Interviewer: An arginine with two glutamates nearby marks this site on an exosome protein from unclassified Euryarchaeota.

The target sequence is: MGVHRLELRAHCSAIDDLAVIRNGIGKLVGEETTITEKVDKSWHGAPQTNFSLEITRKKDVRFVISQLGYECLSTLLKEDILSRIDERNVIHLRLSLAELCCGRIEISEPRKREPCIKLKIKLEVYPGQSVEDIAIECLQDAISSYEN

The starting 79-residue minibinder is: PTIFERRLEKIEGFSKEQLRILIAKIREYKAAGGNEAAARRIARDAGGLSSVFLAVLLQLGTPAEIDRVERRAERLLAQ

The two are predicted to dock like this:
Amino acid sequence: MGVHRLELRAHCSAIDDLAVIRNGIGKLVGEETTITEKVDKSWHGAPQTNFSLEITRKKDVRFVISQLGYECLSTLLKEDILSRIDERNVIHLRLSLAELCCGRIEISEPRKREPCIKLKIKLEVYPGQSVEDIAIECLQDAISSYEN
Amino acid sequence: PTIFERRLEKIEGFSKEQLRILIAKIREYKAAGGNEAAARRIARDAGGLSSVFLAVLLQLGTPAEIDRVERRAERLLAQ
Repeated sequence: MGVHRLELRAHCSAIDDLAVIRNGIGKLVGEETTITEKVDKSWHGAPQTNFSLEITRKKDVRFVISQLGYECLSTLLKEDILSRIDERNVIHLRLSLAELCCGRIEISEPRKREPCIKLKIKLEVYPGQSVEDIAIECLQDAISSYEN
Repeated sequence: PTIFERRLEKIEGFSKEQLRILIAKIREYKAAGGNEAAARRIARDAGGLSSVFLAVLLQLGTPAEIDRVERRAERLLAQ
């Protein structure tokens, strides 16, 4: 399976419920994954909380990808996944934070100015392999659990 | 503390403008029938309030809890 690591970041406002956000992230990444919470100040001085985590075990990365669900995985497989992959072989994905808090996975496009969770999934691509083929294989493996 | 109690705590610090927006959004939600589709639509147009805050309130709150938040917001606005 061609995944190396996963990074998640989320940014929430001072009025948001941290416990609800933490719970939503936990269901996505697994309850045993350690989430770092750091309070920072915005340009205007208002306190903000940044959630961050990193997953370095391939099994756990595959779990997160599977937790995206059938609809999200289907969408990613139908579109040009290469458009979401950077020159470092990282898939960039944004999910609606509001939907996650309510138990749903919904892709959030960058042009939307909504609160989101940012996922970075580093692919393992060896010489001679196509990054696009590796990404499709990872998504296909993940969606297969929903087709049985 | 419950999700409801935490939300009441948060609105104690709201500005008058945030309170006005909150009350208006709750009323819009009720007028549209108080359903999930309305909650999702209204939260996406948060009008300067957090879309996450509104989504959590309207979709995870019971009708009674939402009513209490509205009443508390009204009292705070009247101060």

How do they meet?

Designer: The structures and binding effects here are computed, not measured in a laboratory. The binder's third helix faces that charged patch, the target's Arg104, Glu99 and Glu106. Its fourth helix lies against the target's Leu97, Ala98 and Cys102, and its first reaches the target's Ile15, Asp17 and Val20. Each step makes substitutions in the parent, the best binder so far.

Interviewer: What is the impact of arginine 6 to glutamate with serine 50 to alanine?

Designer: Predicted binding strength decreases sharply. The binder's Arg6 forms a salt bridge with the target's Asp17, where glutamate puts like charges together. Alanine also loses Ser50's hydrogen bond to the target's Asp16. Either could hurt.

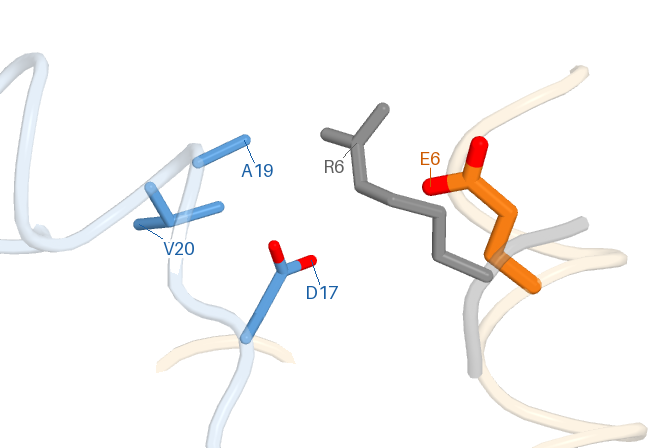
Arginine 6 to glutamate near the target's Asp17, Ala19 and Val20, with the old side chain gray, the new one orange and target residues blue. Dashes in these pictures mark polar contacts in a single prediction; a bond that most other predictions lack is treated as absent in the text.

Interviewer: True or false: arginine 6 to lysine with valine 52 to tyrosine would cost binding.

Designer: True, much predicted binding is lost, and no reliable bound arrangement emerges. Lysine keeps the charge, so I suspect tyrosine. The binder's Val52 nestles among the target's Asp16, Leu97, Ala98 and Pro115, where a ring may not fit.

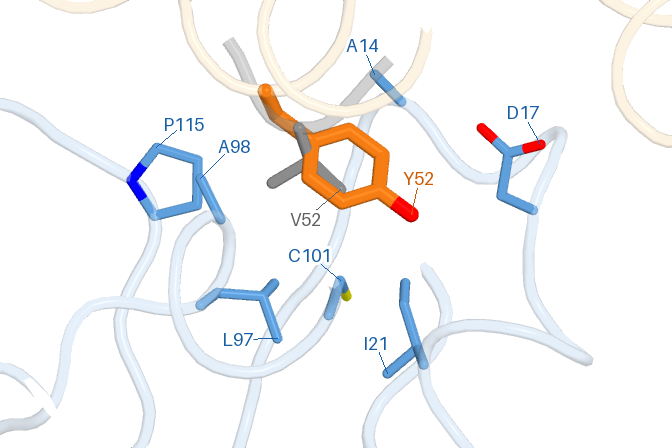
Valine 52 to tyrosine near the target's Ile21, Leu97, Ala98 and Pro115.

Interviewer: Should I expect valine 52 to arginine with glutamine 59 to tryptophan to boost binding?

Designer: No, expect a steep decline, with the binder's placement uncertain. Arginine brings a long, charged chain to valine's largely nonpolar niche, while tryptophan replaces a glutamine that hydrogen bonds to the target's Arg104.

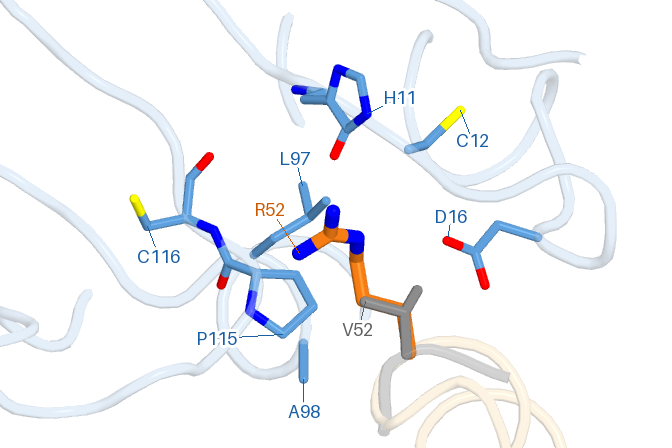
Valine 52 to arginine, laid onto the parent's pose, near the target's Asp16, Leu97, Ala98 and Pro115.

Interviewer: What do glutamate 36 to lysine and alanine 55 to isoleucine do?

Designer: Modelled binding strength decreases. Isoleucine keeps alanine's contact with the target's Ala98 and adds Cys102, but lysine gives up the salt bridge to the target's Arg104. That loss may outweigh the extra packing.

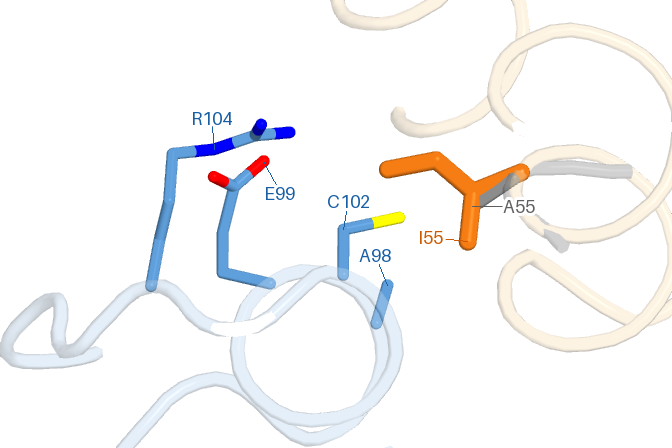
Alanine 55 to isoleucine near the target's Ala98 and Cys102.

Interviewer: True or false: leucine 57 to alanine with glutamine 59 to arginine would weaken binding.

Designer: False; the design gains predicted binding and becomes the parent. Arginine still rests against the target's Cys102 and adds a salt bridge to Glu99, though it sits near the like-charged Arg104. The binder's position 57 makes no lasting contact either way, so the bridge is a plausible but unisolated cause.

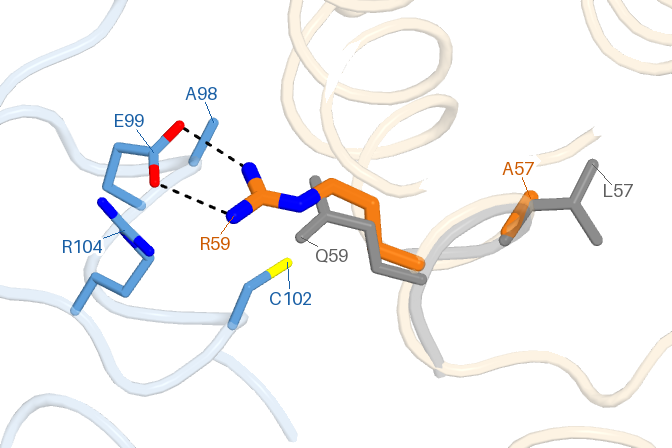
Glutamine 59 to arginine, made with leucine 57 to alanine, near the target's Glu99, Cys102 and Arg104.

Interviewer: Would lysine 10 to isoleucine with arginine 59 to leucine give a boost?

Designer: No, expect a large decline. Leucine keeps the contact with the target's Cys102 but cannot pair with Glu99. Isoleucine touches the target's Asp17, abandoning lysine's packing on Ile15 and hydrogen bond to the Ala14 backbone. Nonpolar contacts seem poor replacements here.

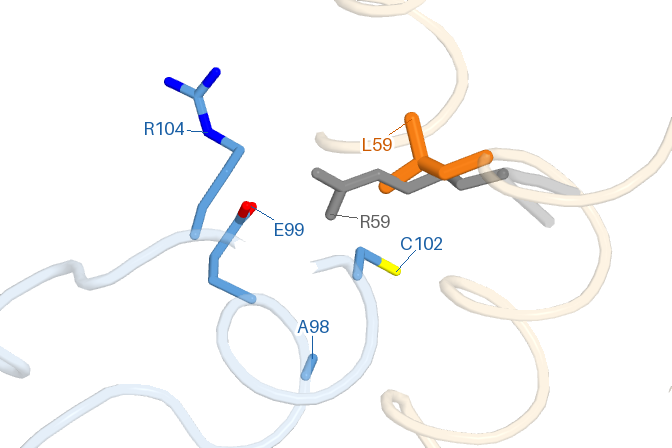
Arginine 59 to leucine near the target's Glu99, Cys102 and Arg104.

Interviewer: Identify the impact of arginine 6 to tyrosine with leucine 60 to asparagine.

Designer: Computed binding strength falls a long way. Tyrosine lies against the target's Asp17 without arginine's salt bridge. Asparagine trades leucine's packing on the target's Cys102 for a hydrogen bond to the Cys101 backbone, which apparently doesn't compensate.

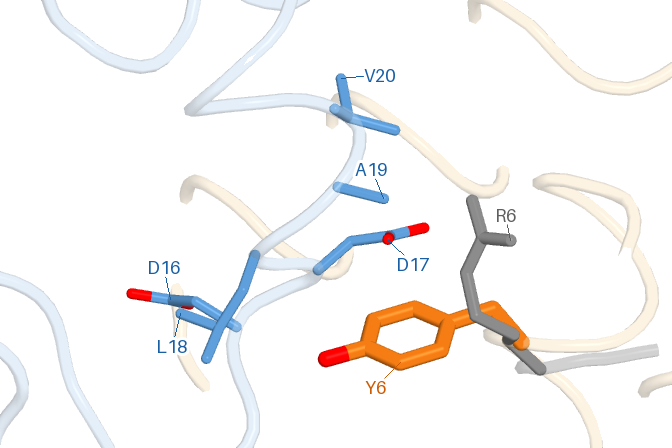
Arginine 6 to tyrosine near the target's Asp16, Asp17 and Val20.

Interviewer: True or false: serine 51 to leucine with phenylalanine 53 to arginine would cost binding.

Designer: True, the predicted loss is severe, leaving no dependable model of the complex. The binder's Phe53 covers the target's Ile15, a nonpolar job that arginine probably does poorly. Ser51 only grazes the target's Ala98 and Pro115, but leucine might crowd them.

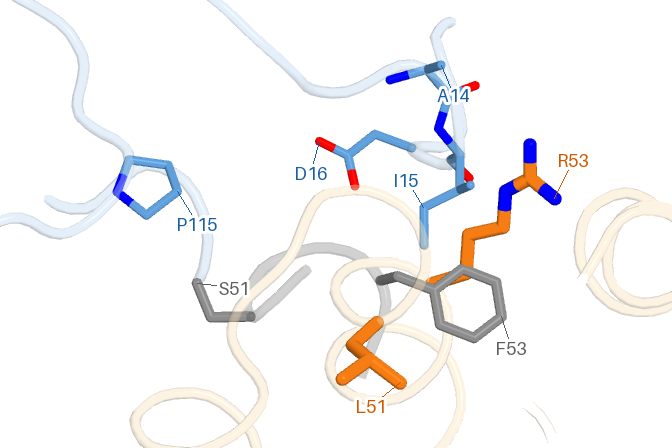
Phenylalanine 53 to arginine and serine 51 to leucine, laid onto the parent's pose, near the target's Ile15, Asp16 and Pro115.

Interviewer: Should I expect stronger binding from arginine 40 to glutamate with leucine 60 to valine?

Designer: No, expect a major decline and no well-defined docking. The binder's Arg40 bridges the target's Glu99 and Glu106, both of which should repel glutamate. The shorter valine may also lose leucine's contact with the target's Cys102.

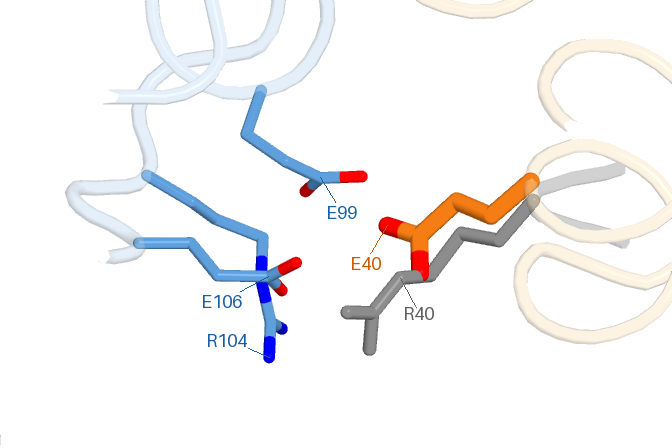
Arginine 40 to glutamate, laid onto the parent's pose, near the target's Glu99, Arg104 and Glu106.

Interviewer: What is the effect of valine 52 to asparagine with alanine 55 to tyrosine?

Designer: Predicted binding strength drops heavily, and the binder finds no convincing position. Asparagine is near valine's size but polar, likely a poor match for the target's Leu97 and Pro115. Tyrosine adds bulk where alanine just brushes the target's Ala98 and Cys102.

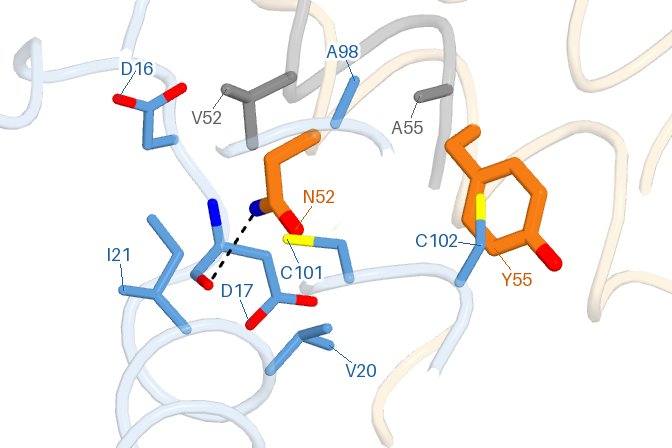
Valine 52 to asparagine and alanine 55 to tyrosine near the target's Asp16, Ile21, Ala98 and Cys102.

Interviewer: True or false: phenylalanine 53 to tyrosine with arginine 59 to alanine would reduce binding.

Designer: True, modelled binding falls greatly. Tyrosine preserves phenylalanine's contacts with the target's Ile15 and Asp16. Alanine loses the bridge to the target's Glu99 and scarcely reaches Cys102, making it the likelier cause.

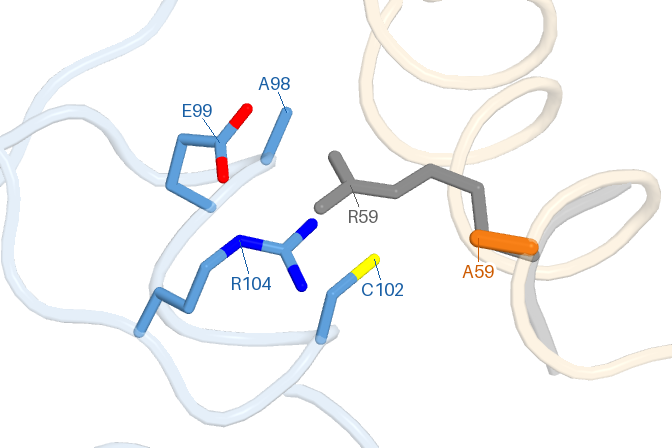
Arginine 59 to alanine near the target's Glu99, Cys102 and Arg104.

Interviewer: Should asparagine 35 to threonine with arginine 59 to glutamate boost binding?

Designer: Yes, a boost is predicted, and this becomes the parent. Glutamate still packs against the target's Cys102 but switches salt-bridge partner from Glu99 to Arg104. With both charges nearby, either sign can find a partner while tolerating a like-charged neighbour. The binder's Arg44 also gains a bridge to the target's Glu114. Neither residue at binder position 35 holds a contact, though an indirect contribution remains possible.

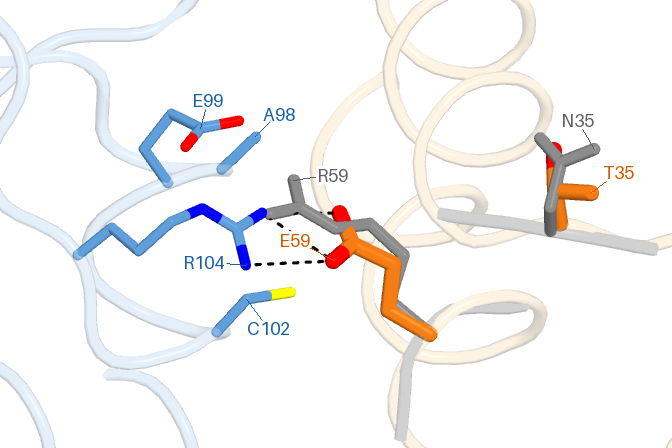
Arginine 59 to glutamate, made with asparagine 35 to threonine, near the target's Glu99, Cys102 and Arg104.

Interviewer: What impact does serine 51 to threonine have with alanine 78 to arginine?

Designer: Computed binding strength decreases greatly. Threonine packs against the target's Pro115, which serine only skims, but the binder's Ala55 loses its packing on the target's Ala98, and its Leu49 leaves the target's Ile15. Binder position 78 stays out of contact. These changes hardly explain so large a drop.

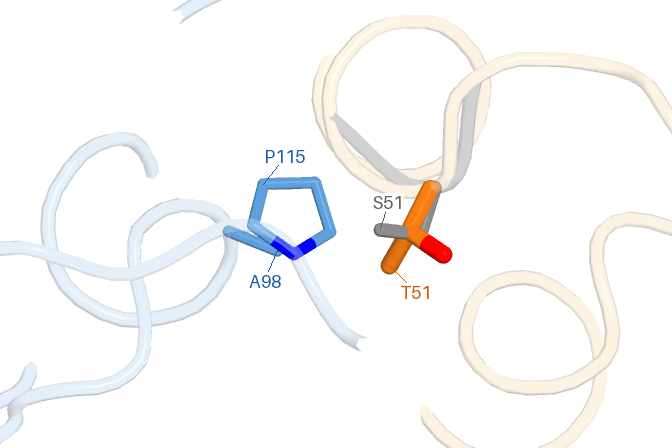
Serine 51 to threonine near the target's Ala98 and Pro115.

Interviewer: True or false: glutamate 36 to glutamine with serine 51 to threonine would cost binding.

Designer: True, predicted binding declines. Neutral glutamine loses the salt bridge to the target's Arg104. Threonine only grazes the target's Ala98, and the binder's Ala55 again loses its packing there.

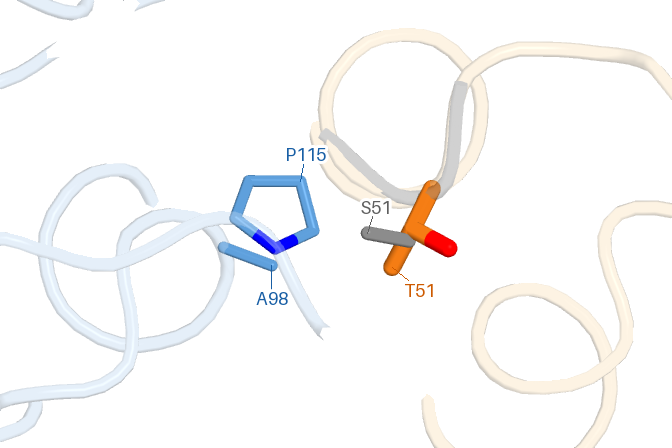
Serine 51 to threonine beside the target's Ala98 and Pro115.

Interviewer: Should I expect a boost from serine 15 to threonine with serine 51 to threonine?

Designer: No, expect a decline. The binder's position 15 has no stable contact before or after, and Thr51 touches the target as lightly as serine. Its Ala55 loses the target's Ala98 in every Thr51 variant, suggesting the extra methyl nudges the helix, although threonine never appears alone.

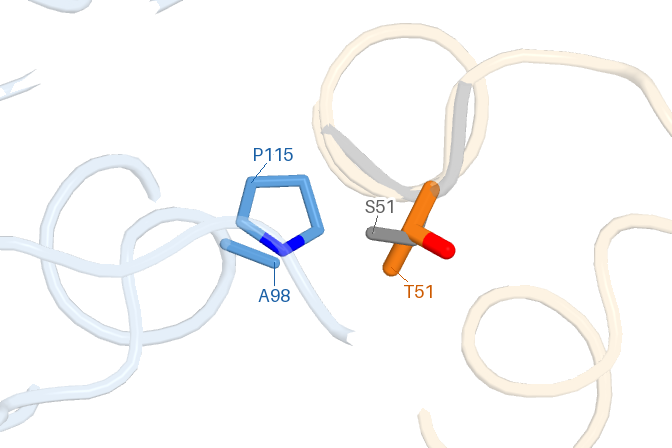
Serine 51 to threonine, with the target's Ala98 and Pro115 drawn.

Interviewer: How do leucine 49 to aspartate and glutamate 59 to proline affect binding?

Designer: Predicted binding strength plunges, with no trustworthy bound structure. Aspartate puts a charge where leucine meets the target's Ile15. Proline cannot bridge to the target's Arg104 and may distort the binder's fourth helix.

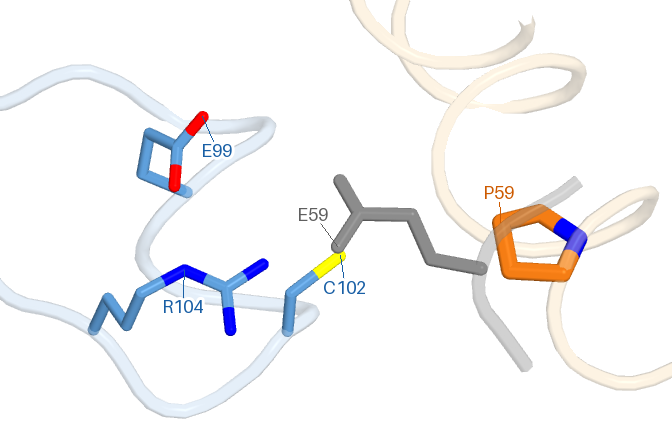
Glutamate 59 to proline near the target's Glu99, Cys102 and Arg104.

Interviewer: True or false: arginine 40 to asparagine with valine 52 to histidine would sacrifice binding.

Designer: True, the predicted loss is large, and the binding mode is unresolved. Asparagine lacks the charge to bridge the target's Glu99 and Glu106. Histidine is bulkier and more polar than valine, whose niche now includes the target's Ile21.

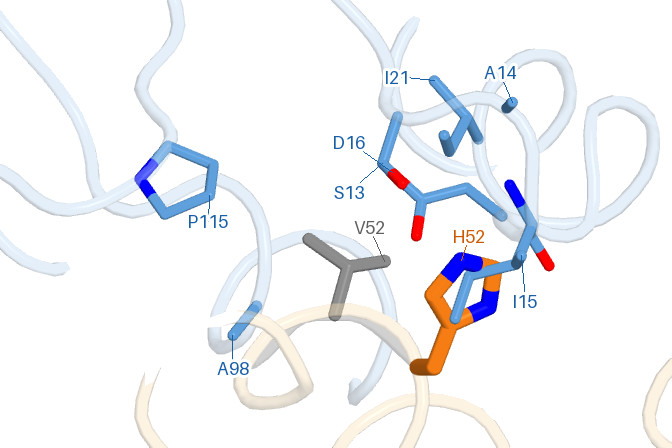
Valine 52 to histidine, laid onto the parent's pose, near the target's Asp16, Ile21, Ala98 and Pro115.

Interviewer: Which design is best overall?

Designer: The one carrying asparagine 35 to threonine, leucine 57 to alanine and glutamine 59 to glutamate. It is predicted to bind far better than the start, with a confidently modelled interface.

Its sequence is: PTIFERRLEKIEGFSKEQLRILIAKIREYKAAGGTEAAARRIARDAGGLSSVFLAVALELGTPAEIDRVERRAERLLAQ

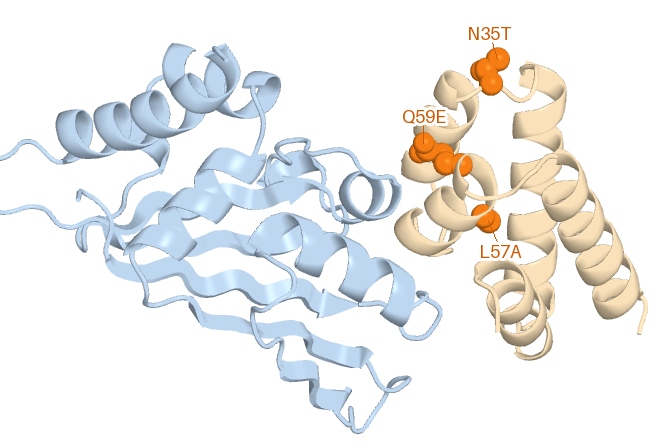
The final complex, with the target pale blue, the binder pale orange and side chains that differ from the start as orange spheres.

Interviewer: What does this target want from a binder?

Designer: With the caveat that substitutions come in pairs, the predictions favor a compact nonpolar centre ringed by matched charges. The binder's Val52 fills the niche by the target's Leu97, Ala98 and Pro115, with small Ser51 and Ala55 alongside. Its Leu49 and Phe53 cover the target's Ile15, helped by Lys10 and Phe14, and its Ser50 hydrogen bonds to the target's Asp16.

Around that centre, they favor binder arginines at 6 for the target's Asp17, at 40 for Glu99 and Glu106, and at 44 for Glu106 and Glu114, plus binder glutamates at 36 and 59 for the target's Arg104. They argue against bulky or polar side chains at 52, anything larger than serine at 51, nonpolar residues at 59, and removing a salt bridge without supplying another.